Researcher: The target is a bacterial archease domain-containing protein, with this sequence: MKFQYFPHTADIRMKVEGSSFMEIMVAGILGMANILKEDICNSEDSFEIKSNIVLKATDQTCLLIDFLSEVLSHSYLEKSIYCKVNFIKLTATDIIADIYGKKTIGFDEEIKAVTYHEAEVVKTNGNTWETFIIFDI

The starting nanobody, numbered sequentially along its chain, is: EVQLVESGGGLVQPGGSLRLSCAASGGTISTDLMGWFRQAPGKEREFVAAIDWSGGFTAYADSVKGRFTISADNSKNTAYLQMNSLKPEDTAVYYCAKINVRSDDDWGQGTLVTVSS

Predicted structure:
């Protein structure tokens, strides 16, 4: 009887783009949901699960990562995947939002963390917002 | 760690008013995001109102806009929720919270508000 460890990379590198910071937040939610369970957010079904998110962070990059981390935490706590967000308030440093999702029996992939690695929310050419988001699997 | 203690809950008739207080100790609230939340029996906790001194804004859930007002007094280290035109659907346990950067939020134990004739 024996066991053996192999080195591996357990990350998913996602790029999100949009015309606003709000669109970046929505793209982040949808992209994360698709990792957890492919195509779960593609239906027009009603969402039976609702949770509140209230956060404060030091800048937009931290706010995005903290937001996605909090949504992920809710997904594990409620055994659910969130597909829709209603922003009550969104600034560069504060978010108050409702998130809506669906119960699920399991996840296709588990996410251990939403990392700050390579994350930098930027506005390019005056019209496009973008960042990379790295998930630790 | 900040300790938060809510007070001011009670029984009130529809159309009445109450003022909730959230006294903080072990820290200050002057630069933080403070919120009020409520949980009715058998329901999920929901957002009610928030105030952010650093950004100079307030925010309210649609269900309470125009009826509730959040404020704070830094000299007393206390946040307030003025609740006017109360309705039976406002019946809940009300919690205050200090929303922290890079740490767990601080929550009070809650104060019961019952709106009933």
């Amino acid at each position: 009887m024996k066991f053996q460890y192999f080195p591996h990379t357990a990350d998913i590198r996602m790029k999100v783009e949009g015309s606003s910071f709000m669109e970046i937040m929505v793209a982040g939610i949808l992209g994360m949901a698709n990792i957890l369970k492919e195509d779960i957010c593609n239906s027009e079904d009603s969402f039976e699960i609702k949770s509140n998110i209230v956060l404060k962070a030091t800048d937009q990059t931290c706010l995005l990562i903290d937001f996605l981390s909090e949504v992920l935490s809710h997904s594990y706590l409620e055994k659910s995947i969130y597909c829709k967000v209603n922003f009550i308030k969104l600034t560069a440093t504060d978010i108050i939002a409702d998130i809506y999702g669906k119960k699920t029996i399991g996840f296709d992939e588990e996410i251990k963390a939403v990392t700050y690695h390579e994350a930098e929310v930027v506005k390019t050419n005056g019209n496009t917002w973008e960042t990379f988001i790295i998930f630790d699997i | 760690e900040v300790q938060l203690v809510e007070s001011g809950g009670g029984l009130v008739q529809p159309g009445g008013s109450l003022r909730l207080s959230c006294a903080a100790s072990g820290g200050t609230i002057s630069t933080d995001l403070m919120g009020w939340f409520r949980q009715a029996p058998g329901k999920e906790r929901e957002f009610v109102a928030a105030i952010d001194w650093s950004g100079g804004f307030t925010a309210y859930a649609d269900s309470v806009k125009g009826r509730f007002t959040i404020s704070a007094d830094n000299s007393k280290n206390t946040a307030y929720l003025q609740m006017n035109s109360l309705k039976p659907e406002d019946t809940a346990v009300y919690y205050c919270a200090k929303i922290n950067v890079r740490s767990d939020d601080d929550w009070g134990q809650g104060t019961l508000v019952t709106v009933s004739s």

Modeller: Every structure and every statement about binding here comes from prediction, not measurement.

Researcher: What does T31K/R102N do, in CDR1 and CDR3 of the binder?

Modeller: Computed binding goes down. In the starting design, the binder's T31 only brushes target K56, and its R102 grazes target T58 and C62. The edited binder has no reliable predicted placement, so its contacts are unknown. A lysine near K56 might be repelled, but the two edits can't be separated. The starting design remains the current lead.

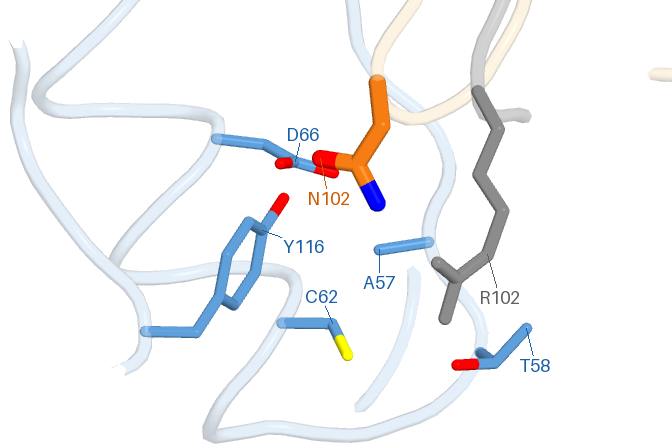
R102N laid onto the earlier pose near target T58 and C62, with the old side chain gray, the new one orange and target residues blue. These views use one predicted model apiece and draw its polar contacts as dashes; the description keeps to bonds found in a majority of the models.

Researcher: And A59L/I99Y/V101T, across CDR2 and CDR3?

Modeller: That is expected to be a weaker binder, and its position on the target is uncertain. In the current lead, binder A59 lightly touches target I96, I99 rests on the strand residues V54 and L55, and V101 lies against K56 and A57. The edits enlarge two nonpolar side chains and make a third more polar. Any of them could disturb the fit.

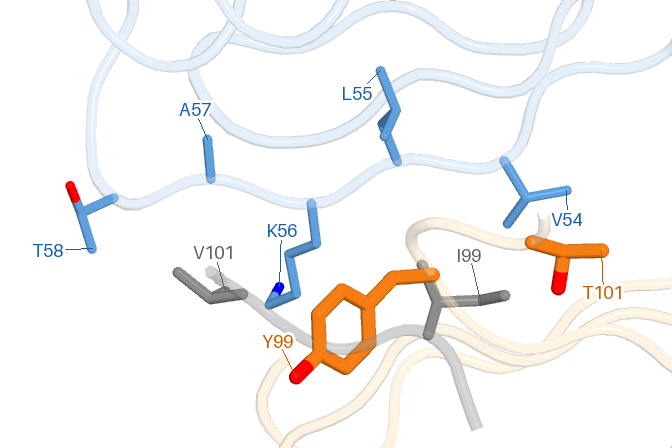
I99Y/V101T beside target V54, L55, K56 and A57.

Researcher: What about I99Y alone?

Modeller: The predicted effect is negative, so this edit does harm without the other two. Isoleucine is a compact, branched partner for target V54 and L55, while tyrosine brings a long, flat ring and a hydroxyl. No dependable pose emerges, so a poor steric fit is only an inference. I99 stays.

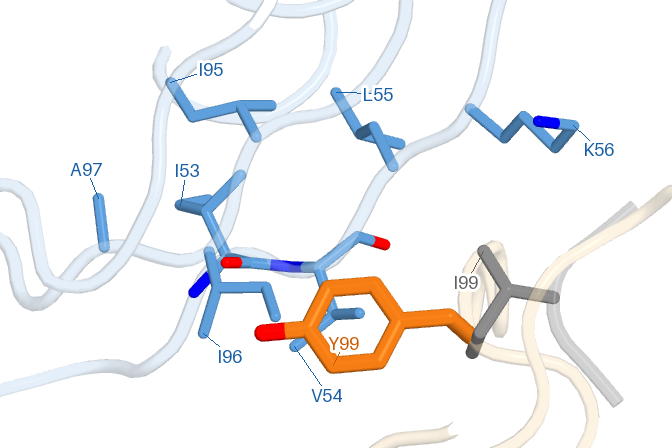
I99Y laid onto the earlier pose, near target V54 and L55.

Researcher: How does R102Y fare in CDR3?

Modeller: It is expected to reduce affinity, and it leaves the complex poorly defined. The arginine's faint contacts with target T58 and C62 don't explain that. Both tyrosine here and asparagine earlier remove a positive charge, which may matter near acidic target residues such as D66. R102 is kept.

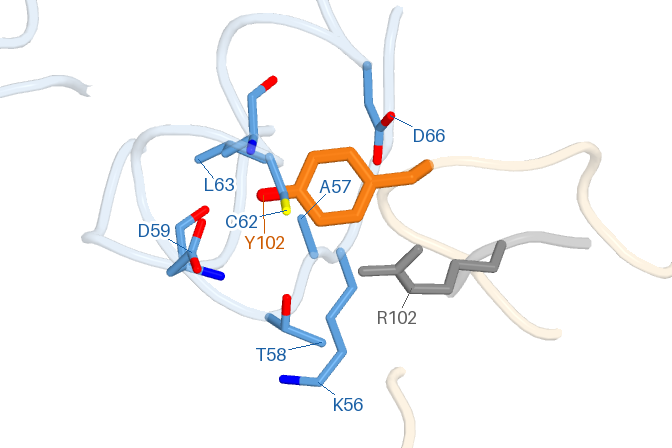
R102Y laid onto the earlier pose, with target T58, C62 and D66.

Researcher: Take L33Y/A50L, in CDR1 and CDR2.

Modeller: Computed binding goes down against the current lead. Binder L33 skims target V54, L55 and K56, and A50 just reaches target I96. Larger side chains could in principle fill those gaps, but the prediction fails to settle on a binding position. There may be less room than the light contacts suggest, though I can't say at which site.

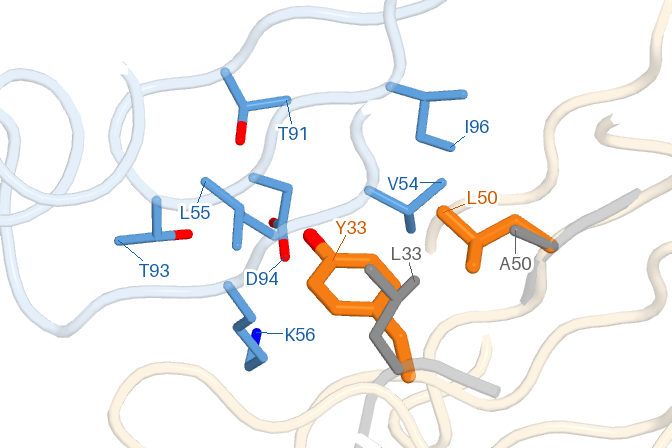
L33Y/A50L laid onto the earlier pose, facing target V54, L55, K56 and I96.

Researcher: And L33H by itself?

Modeller: It is expected to be a weaker binder, again with no trustworthy pose. Histidine puts a rigid, polar ring where leucine faced target V54, L55 and K56. That stretch may suit a compact nonpolar neighbour better. The starting design is still the current lead.

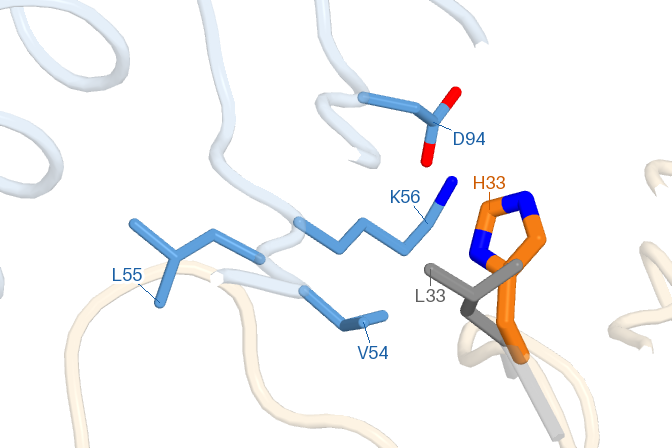
L33H laid onto the earlier pose, next to target V54, L55 and K56.

Researcher: What happens with S54N in CDR2?

Modeller: The predicted effect is positive. The binder's serine only grazed target K56, and the asparagine makes no consistent target contact in this design, so the contacts don't account for the gain. Asparagine often suits tight turns and might help shape the loop. This design becomes the current lead.

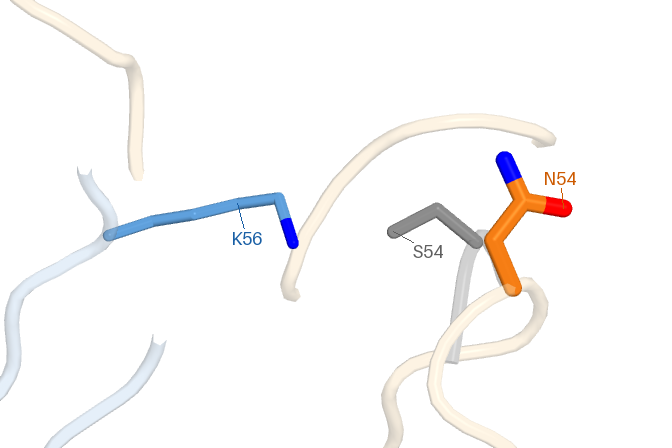
S54N with target K56.

Researcher: On top of that, S103R/D105V in CDR3?

Modeller: The pair is expected to enhance affinity. Neither original residue had a lasting contact with the target. R103 now reaches a target helix, forming a salt bridge with E70 and a hydrogen bond to S73, while lying against D66, S69 and the strand residue L55. Arginine's length and positive charge suit such an acidic, polar patch.

V105 still makes no regular contact, and binder D52 loses its salt bridge to target K56. The arginine is the likelier source of the gain, but removing the aspartate's charge could also help. Both edits carry forward.

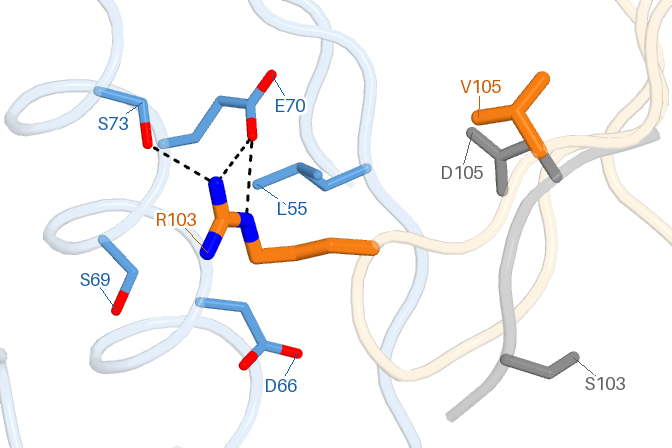
S103R/D105V, with the old binder laid onto the new pose, near target L55, D66, S69, E70 and S73.

Researcher: What does D52L/W53Q/G55D do to CDR2?

Modeller: Computed binding goes up. Binder D52, now without its salt bridge, sat close to the like charge of target D94. Leucine removes that clash of charges and rests against D94 instead. The new D55 forms a salt bridge with target K89, where glycine made no stable contact. Position 53 stays off the target as either tryptophan or glutamine.

The surrounding contacts shift too. Binder L33 settles onto target V54, and F57 gains target I88 and I96. In the framework, F37 leaves V54, and F47 loses both I96 and a backbone hydrogen bond to target N52. Better charge matching is a plausible reason for the net gain, though no single edit can claim it. All three enter the current lead.

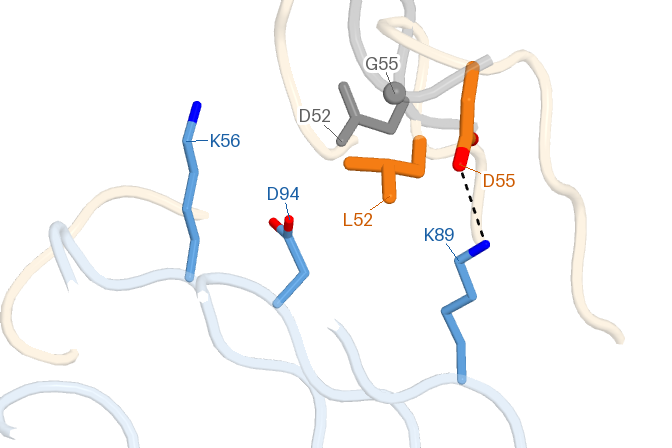
D52L/G55D among target K56, K89 and D94.

Researcher: Back in CDR3, how about V101Y?

Modeller: It is expected to be a much weaker binder. Tyrosine touches the same target residues as valine, K56, A57 and T58, and binder L52 even picks up target K89. The contacts therefore don't explain the drop. Perhaps the large ring fits awkwardly where the target's strand runs into a loop. V101 stays.

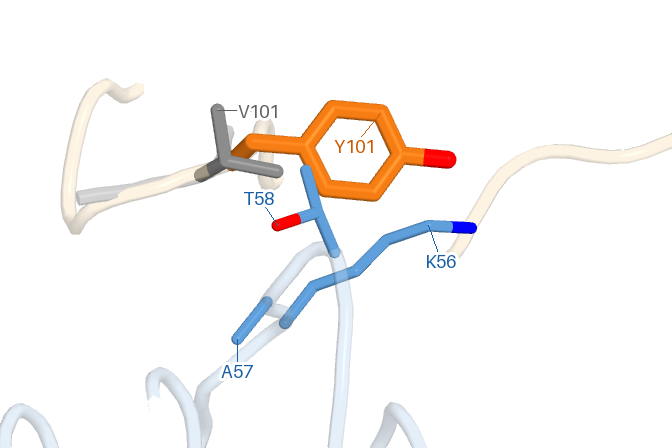
V101Y against target K56, A57 and T58.

Researcher: And A50F/V101P?

Modeller: The predicted effect is strongly negative. F50 presses on target V54 and I96, where alanine hardly reached I96, and R103 makes contact with target L55. However, P101 keeps only K56 of valine's three partners, binder F47 comes off V54, and A59 comes off I96. The phenylalanine may displace its neighbours, or the proline may distort CDR3. Neither edit is kept.

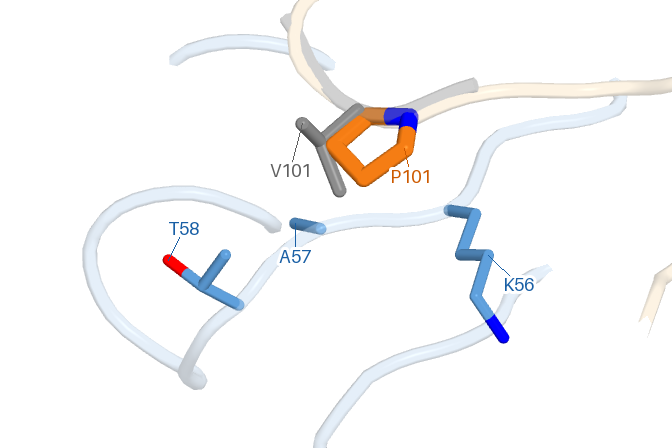
V101P near target K56, A57 and T58.

Researcher: What about R102Y/R103G?

Modeller: Computed binding goes down sharply, and the binder can no longer be placed reliably. R102 had only glancing contacts with target K56, D66 and Y116, but R103 held the salt bridge to E70 and the hydrogen bond to S73. Glycine has no side chain to make either. That is probably costly, although R102Y was already unfavorable alone in the starting design. The current lead keeps both arginines.

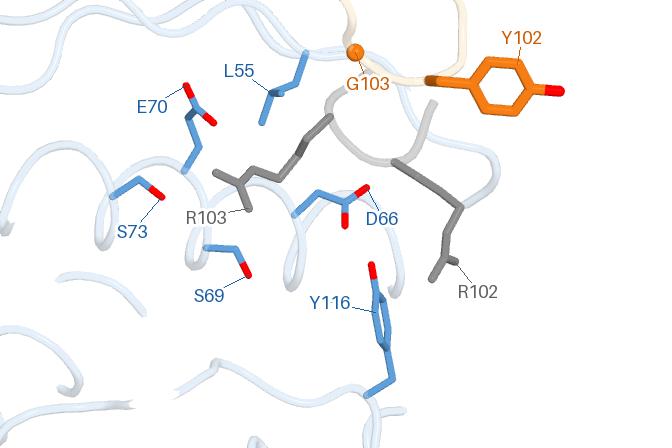
R102Y/R103G with target D66, S69, E70, S73 and Y116.

Researcher: How does L33K compare with the current lead?

Modeller: It is expected to reduce affinity greatly. Binder L33 now lies on target V54, and lysine would bring a positive charge to that nonpolar contact, close to target K56. Burying the charge or placing it near another lysine could both be costly. With no clear pose, I can't distinguish them.

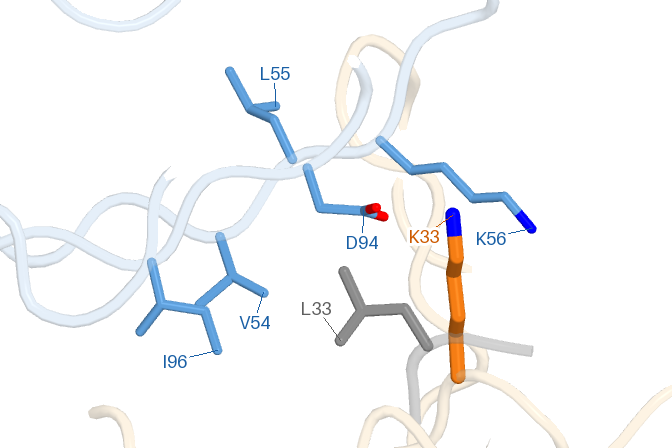
L33K laid onto the earlier pose, by target V54 and K56.

Researcher: And D55N in CDR2?

Modeller: That design is expected to be a far weaker binder, and its placement is unresolved. Asparagine is nearly the same size and shape as aspartate, but it is neutral and cannot form the salt bridge with target K89. Since little else changes, this suggests that the negative charge itself matters. D55 is retained.

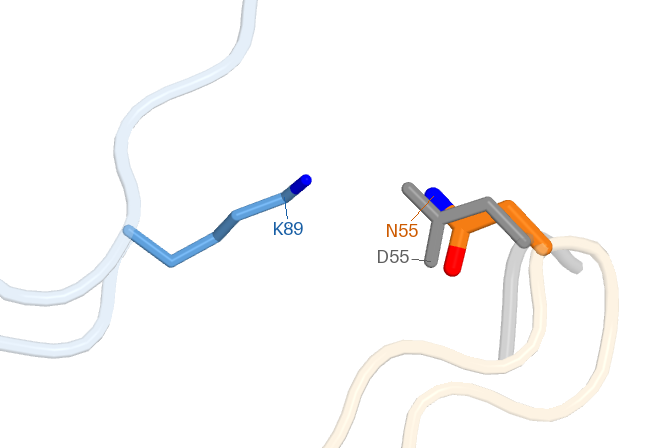
D55N laid onto the earlier pose, opposite target K89.

Researcher: What does L33Y do on its own in the current lead?

Modeller: The predicted effect is negative, and large. Leucine's contact with target V54 gives way to a complex with no convincing arrangement. As with histidine and lysine, a longer or bulkier side chain bearing a polar group seems to fit this site poorly. The edit is dropped.

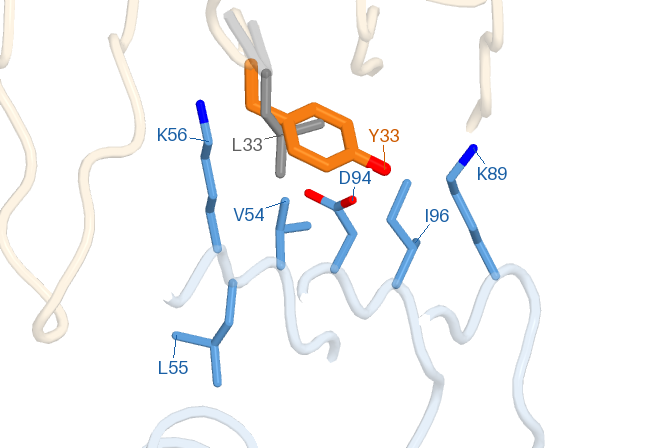
L33Y with target V54, L55 and K56.

Researcher: And L33P?

Modeller: Computed binding goes up. Proline rests on target K56, where leucine rested on V54. Around it, binder T31 gains a backbone hydrogen bond to K56, A50 takes up contact with V54, and L52 reaches target K89. Proline is small and nonpolar, and it restricts the backbone, so it may hold CDR1 in a shape that lets its neighbours approach the target. This is the new current lead.

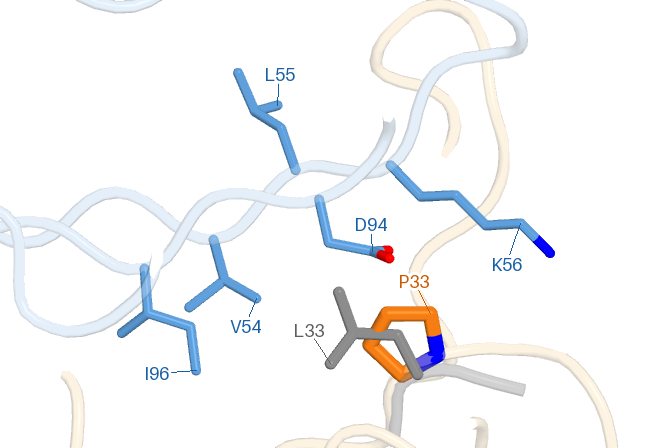
L33P alongside target V54, L55 and K56.

Researcher: Next door, what about D32Y?

Modeller: Computed binding is essentially unchanged. Binder D32 forms a salt bridge with target K56, whereas tyrosine only brushes that lysine. The contacts don't show why the loss costs so little. Exposed salt bridges can be worth little because water competes for both charges, and that may apply here. The current lead keeps D32.

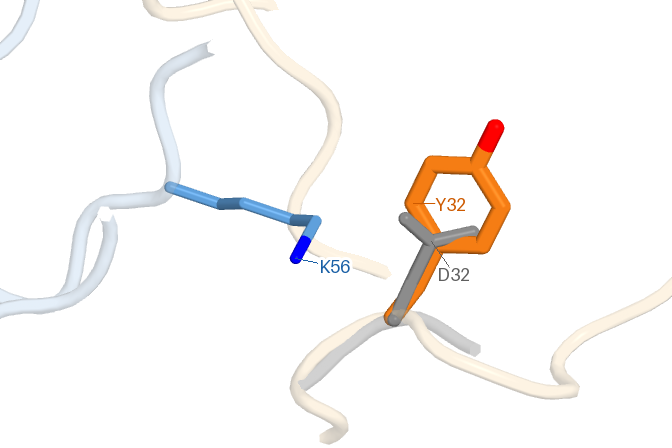
D32Y next to target K56.

Researcher: How does F57I fare in CDR2?

Modeller: It is expected to reduce affinity. The phenylalanine spans target I88, K89 and I96, while isoleucine reaches only K89. Binder P33 gains target V54, but F47 loses it, and L52 loses target D94. The broad ring probably covers this patch of strands in a way the smaller, branched side chain cannot. F57 stays.

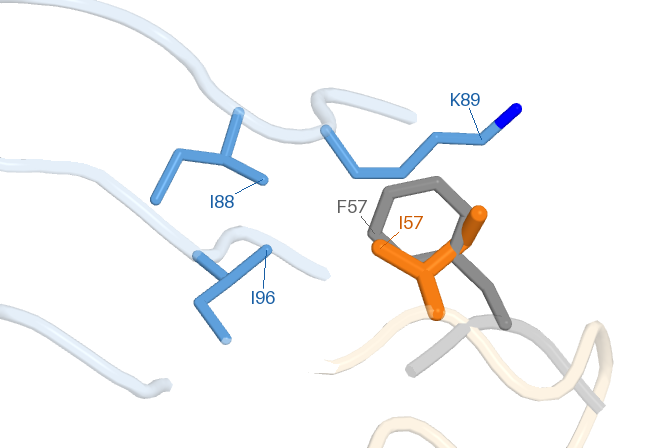
F57I against target I88, K89 and I96.

Researcher: Which design comes out best overall?

Modeller: The one carrying L33P/D52L/W53Q/S54N/G55D/S103R/D105V. It is expected to be a much stronger binder than the starting design, and its interface is predicted with confidence.

Its sequence is: EVQLVESGGGLVQPGGSLRLSCAASGGTISTDPMGWFRQAPGKEREFVAAILQNDGFTAYADSVKGRFTISADNSKNTAYLQMNSLKPEDTAVYYCAKINVRRDVDWGQGTLVTVSS

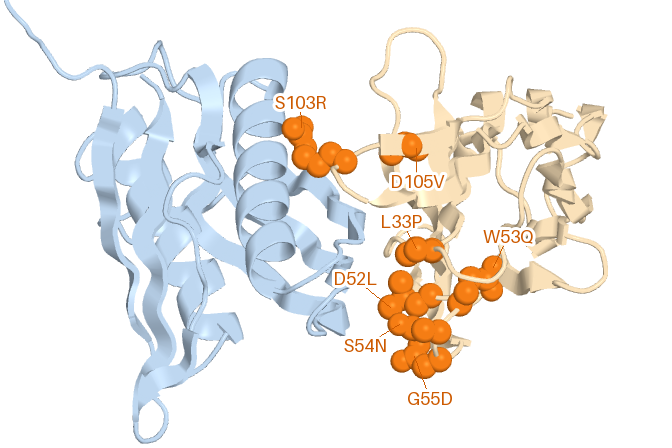
The whole final complex, with the target pale blue, the binder pale orange and the side chains that differ from the start as orange spheres.

Researcher: So what does this target want from a binder?

Modeller: The predictions favor closely fitted nonpolar side chains over the target's strands. Binder F47, A50 and I99 gather on target V54, while L52, F57 and A59 cover I96. Position 57 prefers its aromatic ring, and positions 99 and 101 do best as isoleucine and valine. Proline at 33 helps enclose target K56, together with V101 and the backbone of T31.

Around that core, they favor matched charges: aspartate at binder position 55 for target K89, arginine at 103 for E70 and S73, and a neutral residue at 52 beside D94. R102, which ends up against target Y116, is also worth keeping. In the final model, binder N54 hydrogen-bonds to D94 and framework D62 pairs with target K50, though neither contact's contribution is isolated. The salt bridge from binder D32 to K56 appears dispensable.

They disfavor tyrosine at 33, 99, 101 or 102, histidine or lysine at 33, and loss of the charge at 55. Enlarging A50 or A59 and stripping R103 also look unfavorable, but those edits appear only in combination with others.